The target is a stress-response A/B barrel domain-containing protein from Coleophoma.

Target sequence: MADGKVIRVTMFKIPSKADQETILANYLTLSKTQLKDGKPYILSLEAGVAEDDPRSQGFTIVAKSVFKNMDDMKYYDTECAAHEKLKVGNKALGVEGLMTVFYSPSVVAGSA

Starting minibinder sequence: GITFENLLRRFGPAEIIREFSIAYQEYIRELRRQGVSEAEISRAKKLLVKIFDIVLAKEEAAAR

Predicted structure:
């Protein structure tokens, strides 16, 4: 397994605007409480409402997180209390579908 | 091991979230070392989230 950075993207089909606001607040709580061995470990966490576009196929919320390696991504999946709280909270929301992928970047480029 | 009731009694507000997070990760690791099924681990996680909600509420109250 490569030791490089791992990016995780989760997209949610949440049609209710109120539920969209709730999941974003829950991600904010996650951002403030995510700890591994007592320290923040998620390199970057961003979540937002998808812009209106017919290609979005009903996905309305996107969250992107960046981990320094696969071990931290696996910790997030199975041992992080803050992430478990997010998952429990999501069960109270009108989530009609979700998709999660994670990957190590093969192409990295920037304009700046 | 250390019970979560003991965690709630021992720590001041500024440290309680950190100590809960450590206790959570170590407990899940221990259950896995003992060979506890993933279904039982999942039930334990849900119960621990209820405790986490209490911990967060105490931290918010103490921050006032």
């Amino acid at each position: 397994m490569a030791d490089g950075k791992v990016i995780r993207v989760t997209m949610f089909k949440i049609p209710s605007k109120a539920d969209q606001e709730t999941i974003l607040a829950n991600y904010l709580t996650l951002s403030k409480t995510q700890l591994k061995d007592g320290k923040p470990y998620i390199l970057s966490l961003e979540a937002g409402v998808a812009e209106d576009d017919p290609r979005s196929q009903g996905f309305t919320i996107v969250a992107k997180s960046v981990f320094k390696n696969m071990d931290d991504m696996k910790y997030y999946d199975t041992e992080c209390a803050a992430h478990e709280k997010l998952k429990v909270g999501n069960k109270a929301l009108g989530v009609e579908g979700l998709m999660t992928v994670f990957y190590s970047p093969s192409v990295v480029a920037g304009s700046a | 091991g250390i019970t979560f009731e003991n965690l709630l009694r021992r720590f001041g507000p500024a440290e309680i979230i950190r100590e809960f997070s450590i206790a959570y990760q170590e407990y899940i690791r221990e259950l896995r070392r003992q060979g506890v099924s993933e279904a039982e681990i999942s039930r334990a996680k849900k119960l621990l989230v209820k405790i986490f909600d209490i911990v967060l509420a105490k931290e918010e109250a103490a921050a006032r």

All structures and binding outcomes are computed predictions, with no experimental support.

## Trial 1

With S21M, Q25K and F52Q in the binder, the complex is predicted to be far more loosely bound. Originally, S21 and Q25 on helix 2 hydrogen-bond to target L35, D37 and Y75, while F52 on helix 3 rests against target A81, A82 and K85. The variant cannot be placed reliably, so its contacts are unknown. The start remains the parent sequence, the best design so far.

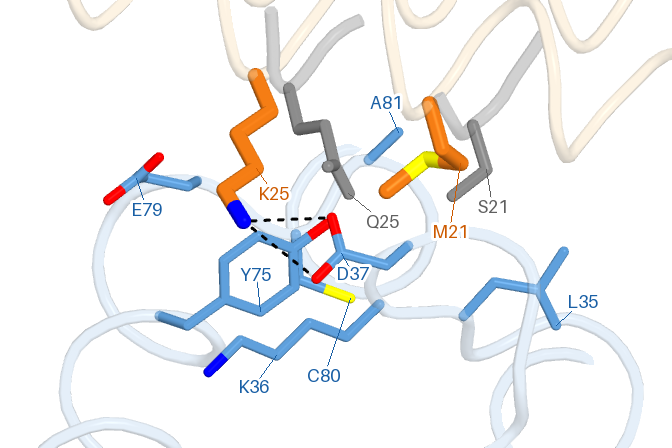
Q25K and S21M near target L35, D37 and Y75, with old side chains gray, new ones orange and target residues blue. Each close-up shows one of several predicted models, with close polar atoms joined by dashes; the text counts only contacts that most of the models share.

## Trial 2

S21H, Y24H and F52I yield a binder expected to grip far less firmly than the parent sequence. The mutations replace a small hydrogen-bonding residue and two aromatic ones, including Y24, which lies against target E79, C80, A81 and E84. No dependable pose emerges to show which change matters.

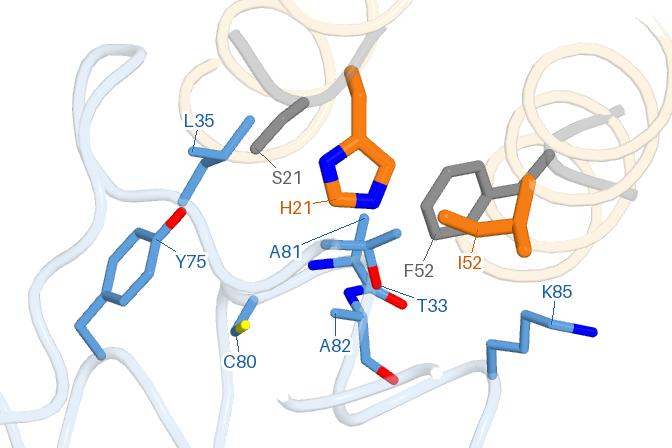
F52I and S21H, overlaid on the parent pose, near target L35, A81 and K85.

## Trial 3

The variant carrying Q25E and F52V is predicted to bind more tightly and becomes the parent sequence. Binder E25 keeps hydrogen bonds to target Y75 and the D37 backbone, but brings a negative charge close to D37. V52 loses the phenylalanine's packing. Elsewhere, binder I17 reaches target K85 and binder R18 bonds to the target K32 backbone, while S21 loses its hydrogen bond. These mixed changes do not clearly explain the gain.

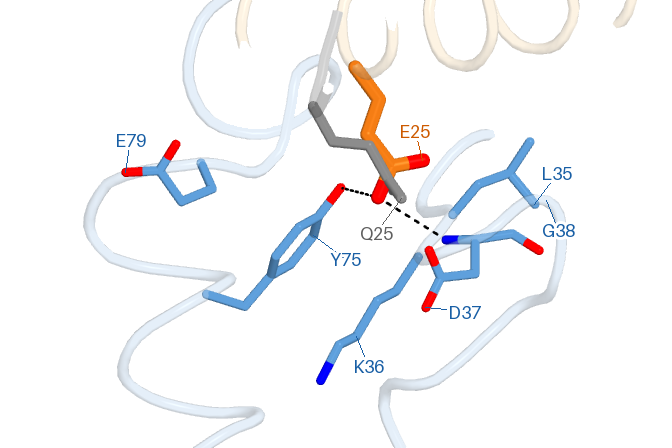
Q25E beside target D37 and Y75.

## Trial 4

As a result of I22L and K45E, much predicted affinity is lost, and the pose is uncertain. In the parent, I22 touches target L35, while K45 bonds to the target T78 backbone and forms a salt bridge with target E79. Glutamate would plausibly be repelled by this acidic patch, although I22L may also contribute.

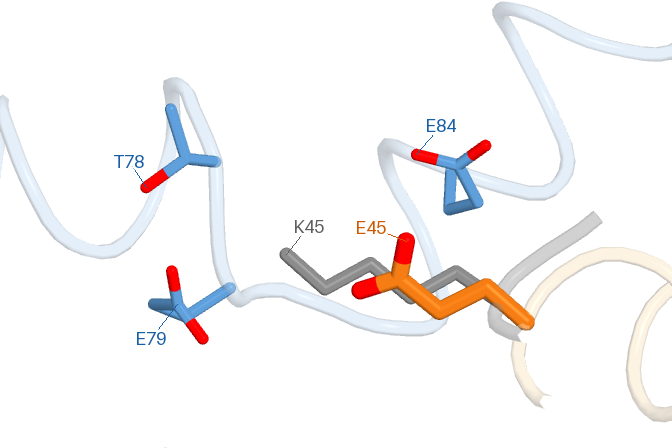
K45E, overlaid on the parent pose, near target T78, E79 and E84.

## Trial 5

With R18A and Y24G, the modelled complex seems far more loosely bound and has no reliable geometry. Alanine cannot reproduce the arginine's reach to target K32, T33 and L35, and glycine removes the ring lying on target A81. Glycine may also destabilize binder helix 2.

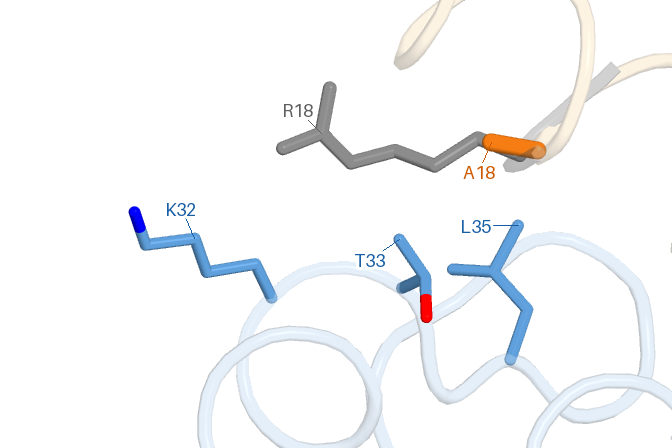
R18A, overlaid on the parent pose, near target K32, T33 and L35.

## Trial 6

F20L, E25H and R32Q yield a binder predicted to hold the target far less firmly, in a different pose. L20 loses the contact with target A81, and Q32 loses the salt bridge to target E79. H25 lies against target K91 instead of bonding to D37 and Y75. Together, the replaced residues probably help position helix 2.

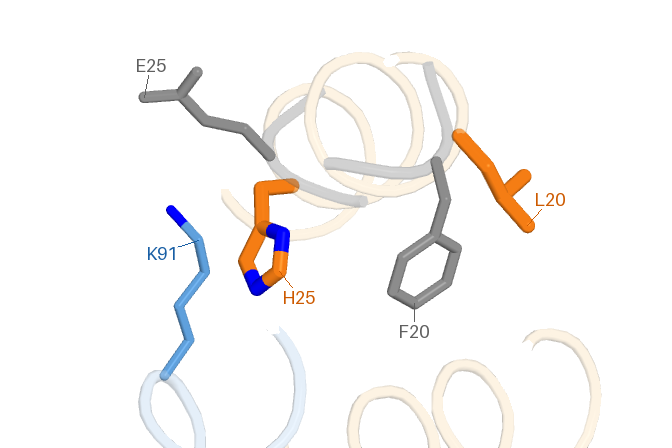
E25H and F20L with target K91, the old binder overlaid on the new pose.

## Trial 7

The I22A and E25Y variant is computed to be a far looser binder than the parent sequence, without a trustworthy pose. Alanine offers less surface to target L35, and a bulky tyrosine may be unable to reproduce the glutamate's hydrogen bonds to target D37 and Y75.

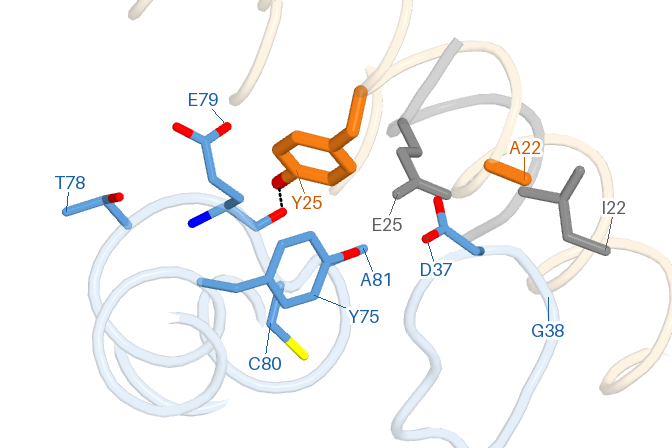
E25Y and I22A near target D37, G38 and Y75.

## Trial 8

As a result of I16T, E26D and V52F, predicted affinity is gained, and all three mutations enter the parent sequence. The restored F52 spans target T33, A81, A82 and K85, where valine made no stable contact. Binder R18 moves its hydrogen bond from the backbone of target K32 to that of G38. Binder positions 16, in a loop, and 26, on helix 2, make no lasting target contact before or after. The ring covering two small alanines is therefore the likeliest cause, though it is not tested alone.

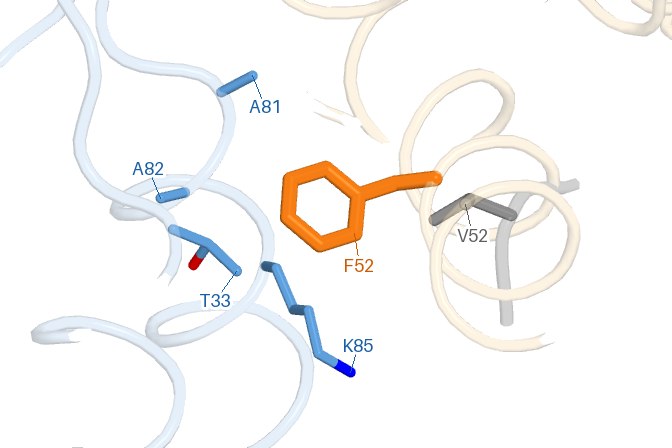
V52F among target T33, A81, A82 and K85.

## Trial 9

With I17V, I22L and F52K, the complex is expected to be far looser, and its arrangement is unresolved. The parent isoleucines touch target T33 and G38, and their replacements are conservative. Lysine is the more suspect change, since it would put a charge on the alanine patch beside target K85.

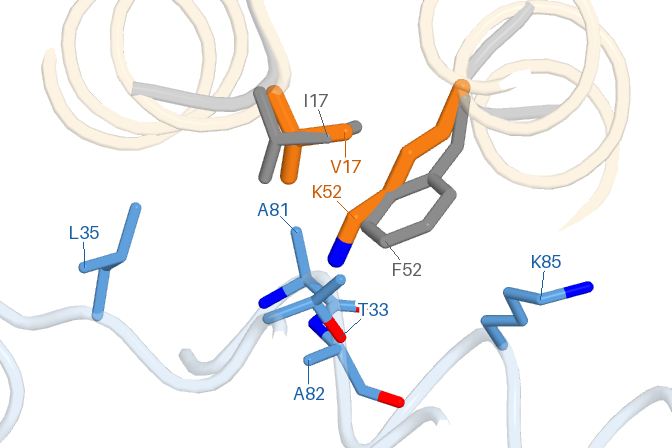
F52K and I17V, overlaid on the parent pose, near target T33, A81 and K85.

## Trial 10

F20L, R32Q and L56Q yield a binder with a far weaker predicted grip. Q32 only grazes target T78, where arginine paired with target E79. L20 loses a marginal contact with target A81, and position 56 stays peripheral. The lost salt bridge is a plausible cause, but R32Q accompanies F20L here as in trial 6, so their effects cannot be separated.

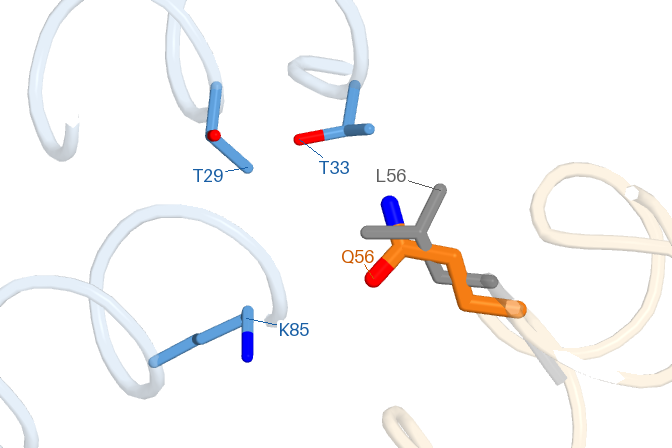
L56Q near target T29, T33 and K85.

## Trial 11

The variant with R18Y and D53L is predicted to bind more loosely than the parent sequence. Y18 still touches target G38 but makes no hydrogen bond to its backbone. L53 meets target K85 without the aspartate's salt bridge. Packing alone apparently does not make up for this pair of polar interactions.

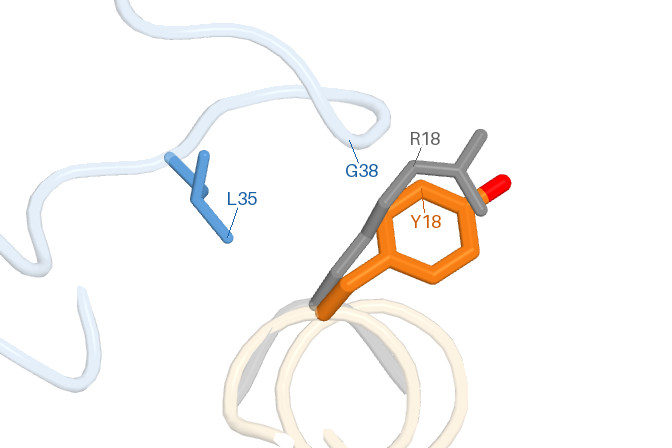
R18Y near target L35 and G38.

## Trial 12

As a result of I28Q, K46R and F52L, computed affinity falls. Q28 gains a hydrogen bond to the target E79 backbone, and R46 keeps a positive charge near target K91. L52 retains target A81 and K85 but no longer reaches T33 or A82, a loss that may outweigh the new bond.

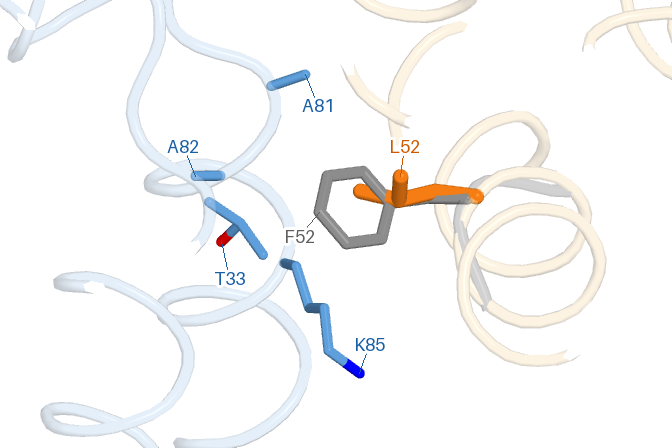
F52L among target T33, A81, A82 and K85.

## Trial 13

With K45L and F52L, the modelled complex seems far more loosely bound. L45 touches target E79 but loses the lysine's bond to the target T78 backbone, and L52 contacts only target K85. A new salt bridge from binder R29 to target D37 does not compensate. The larger drop than in trial 12 suggests that leucine suits the acidic surroundings of position 45 poorly.

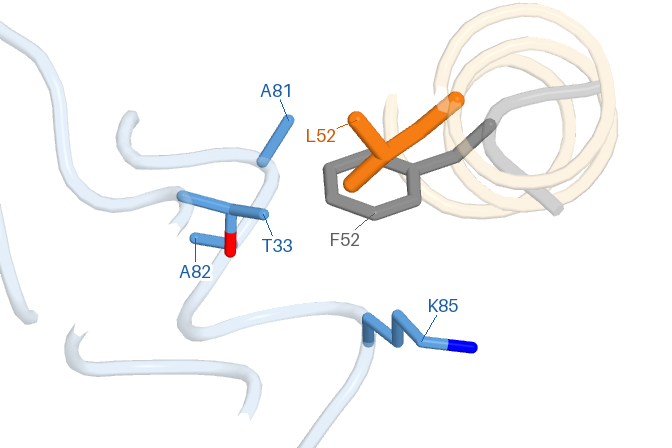
F52L beside target T33, A81, A82 and K85.

## Trial 14

I17Y, Y24H and E25Y yield a binder expected to grip far less firmly. Y17 adds a hydrogen bond to the target T33 backbone, and H24 stays on target A81. Y25 lies against target Y75 and E79 but forfeits both of the glutamate's hydrogen bonds. Those bonds may matter more than relief of the repulsion from target D37.

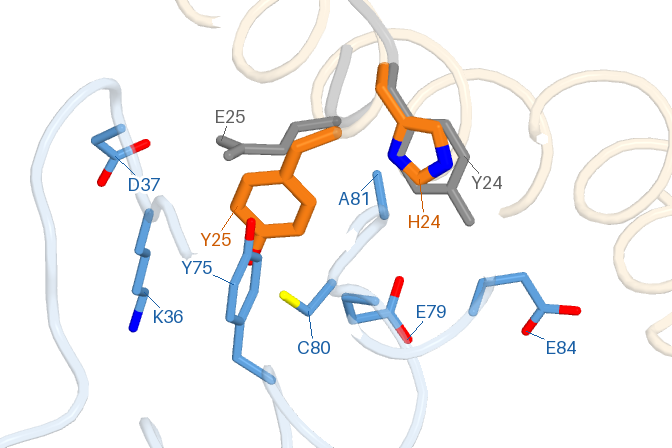
E25Y and Y24H near target D37, Y75, E79 and A81.

## Trial 15

The variant combining I17K, R18E and I22K is predicted to be far looser than the parent sequence. K17 and E18 still touch the target around L35, but the bond to the target G38 backbone disappears. K22 makes no stable contact, and binder F52 loses target T33. The new charges find no salt-bridge partners, which may make them costly at the interface.

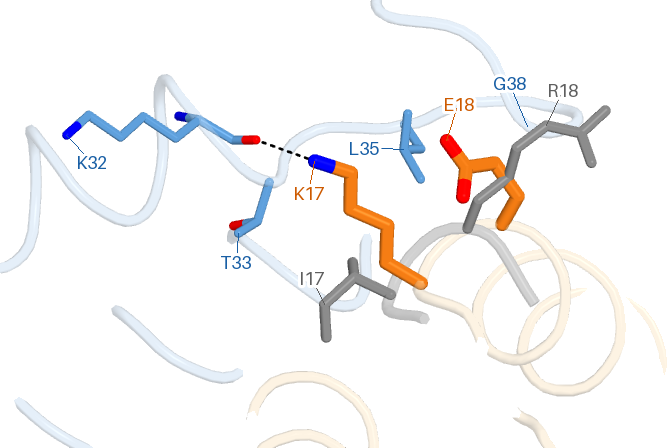
I17K and R18E near target K32, T33, L35 and G38.

## Trial 16

As a result of R18I, Y24S and K46R, predicted affinity is lost. I18 trades the hydrogen bond to target G38 for packing against L35, S24 falls short of target A81, and R46 only brushes target E84 and K91. The two losses on helix 2 are the likelier explanation.

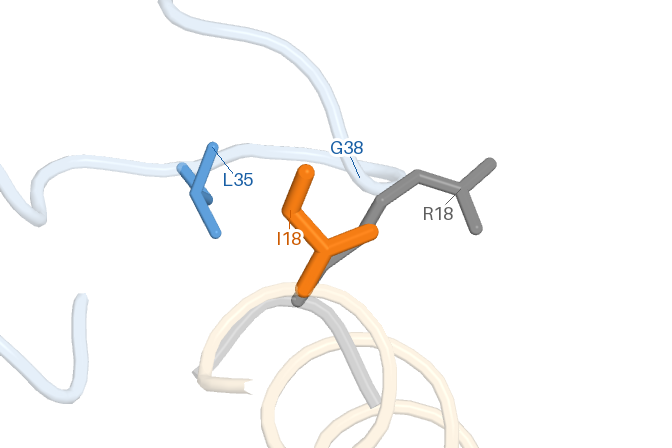
R18I near target L35 and G38.

## Trial 17

With I22F and Y24K, the complex is computed to be more loosely bound. F22 covers target D37 as well as G38, and K24 bonds to the target E79 backbone while still touching A81. Binder R18 loses its packing against target G38, but contacts are mostly gained and do not readily explain the result.

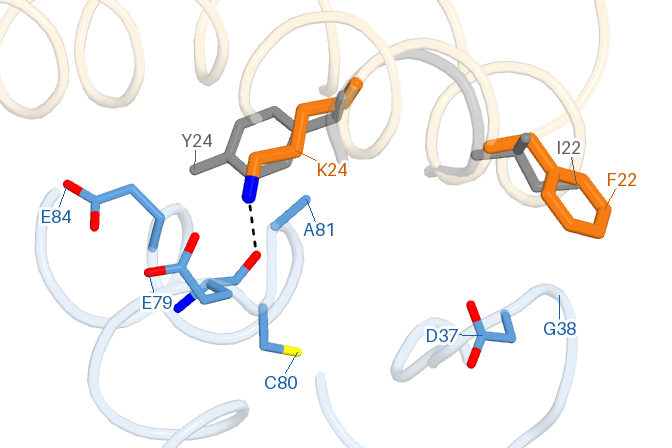
Y24K and I22F near target D37, G38, E79 and A81.

## Trial 18

V49A and F52V yield a binder predicted to grip less firmly than the parent sequence. A49 still meets target E84, K85 and V88, whereas V52 keeps only K85. Reduced nonpolar coverage probably contributes, consistent with trial 8, although trial 3 shows that F52V can be part of an improvement.

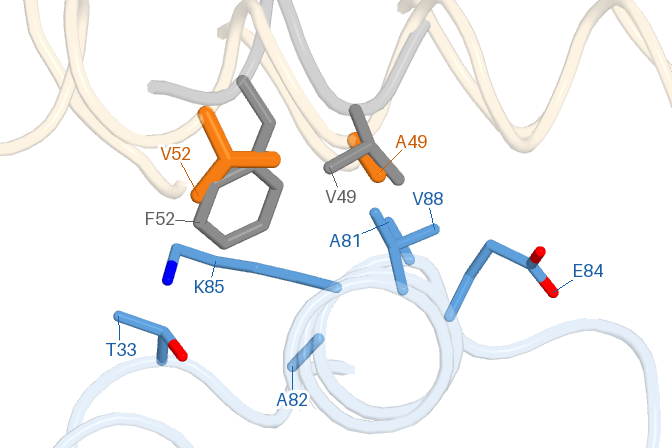
V49A and F52V near target A81, A82, E84, K85 and V88.

## Final design

The best design comes from trial 8. It differs from the start by I16T, Q25E and E26D and is predicted to bind far more tightly, with a confidently modelled interface.

Final sequence: GITFENLLRRFGPAETIREFSIAYEDYIRELRRQGVSEAEISRAKKLLVKIFDIVLAKEEAAAR

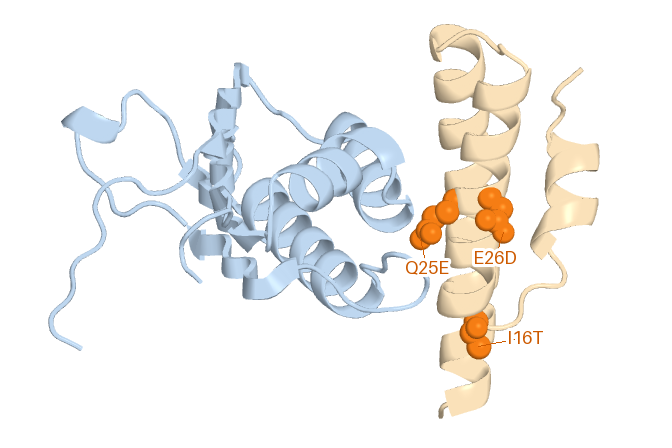
The final complex, with the target pale blue, the binder pale orange and side chains that differ from the start as orange spheres.

On binder helix 3, the predictions favor phenylalanine at position 52 over target T33, A81, A82 and K85, with V49 beside it against target E84, K85 and V88. Polar residues flank this packing: binder K45 bonds to the target T78 backbone, and binder D53 pairs with target K85.

On helix 2, they favor glutamate at 25 to bond with target Y75 and the D37 backbone, arginine at 18 for the target G38 backbone, and arginine at 32 for target E79. Binder I17, S21, I22 and Y24 supply uncharged packing against target T33, L35, G38 and A81, respectively.

The predictions disfavor rings at binder position 25, smaller or charged residues at 52, lysine at 17, 22 or 24, and removal of the positive side chains at 18, 32 or 45. Every trial combines mutations, so each of these preferences remains an inference.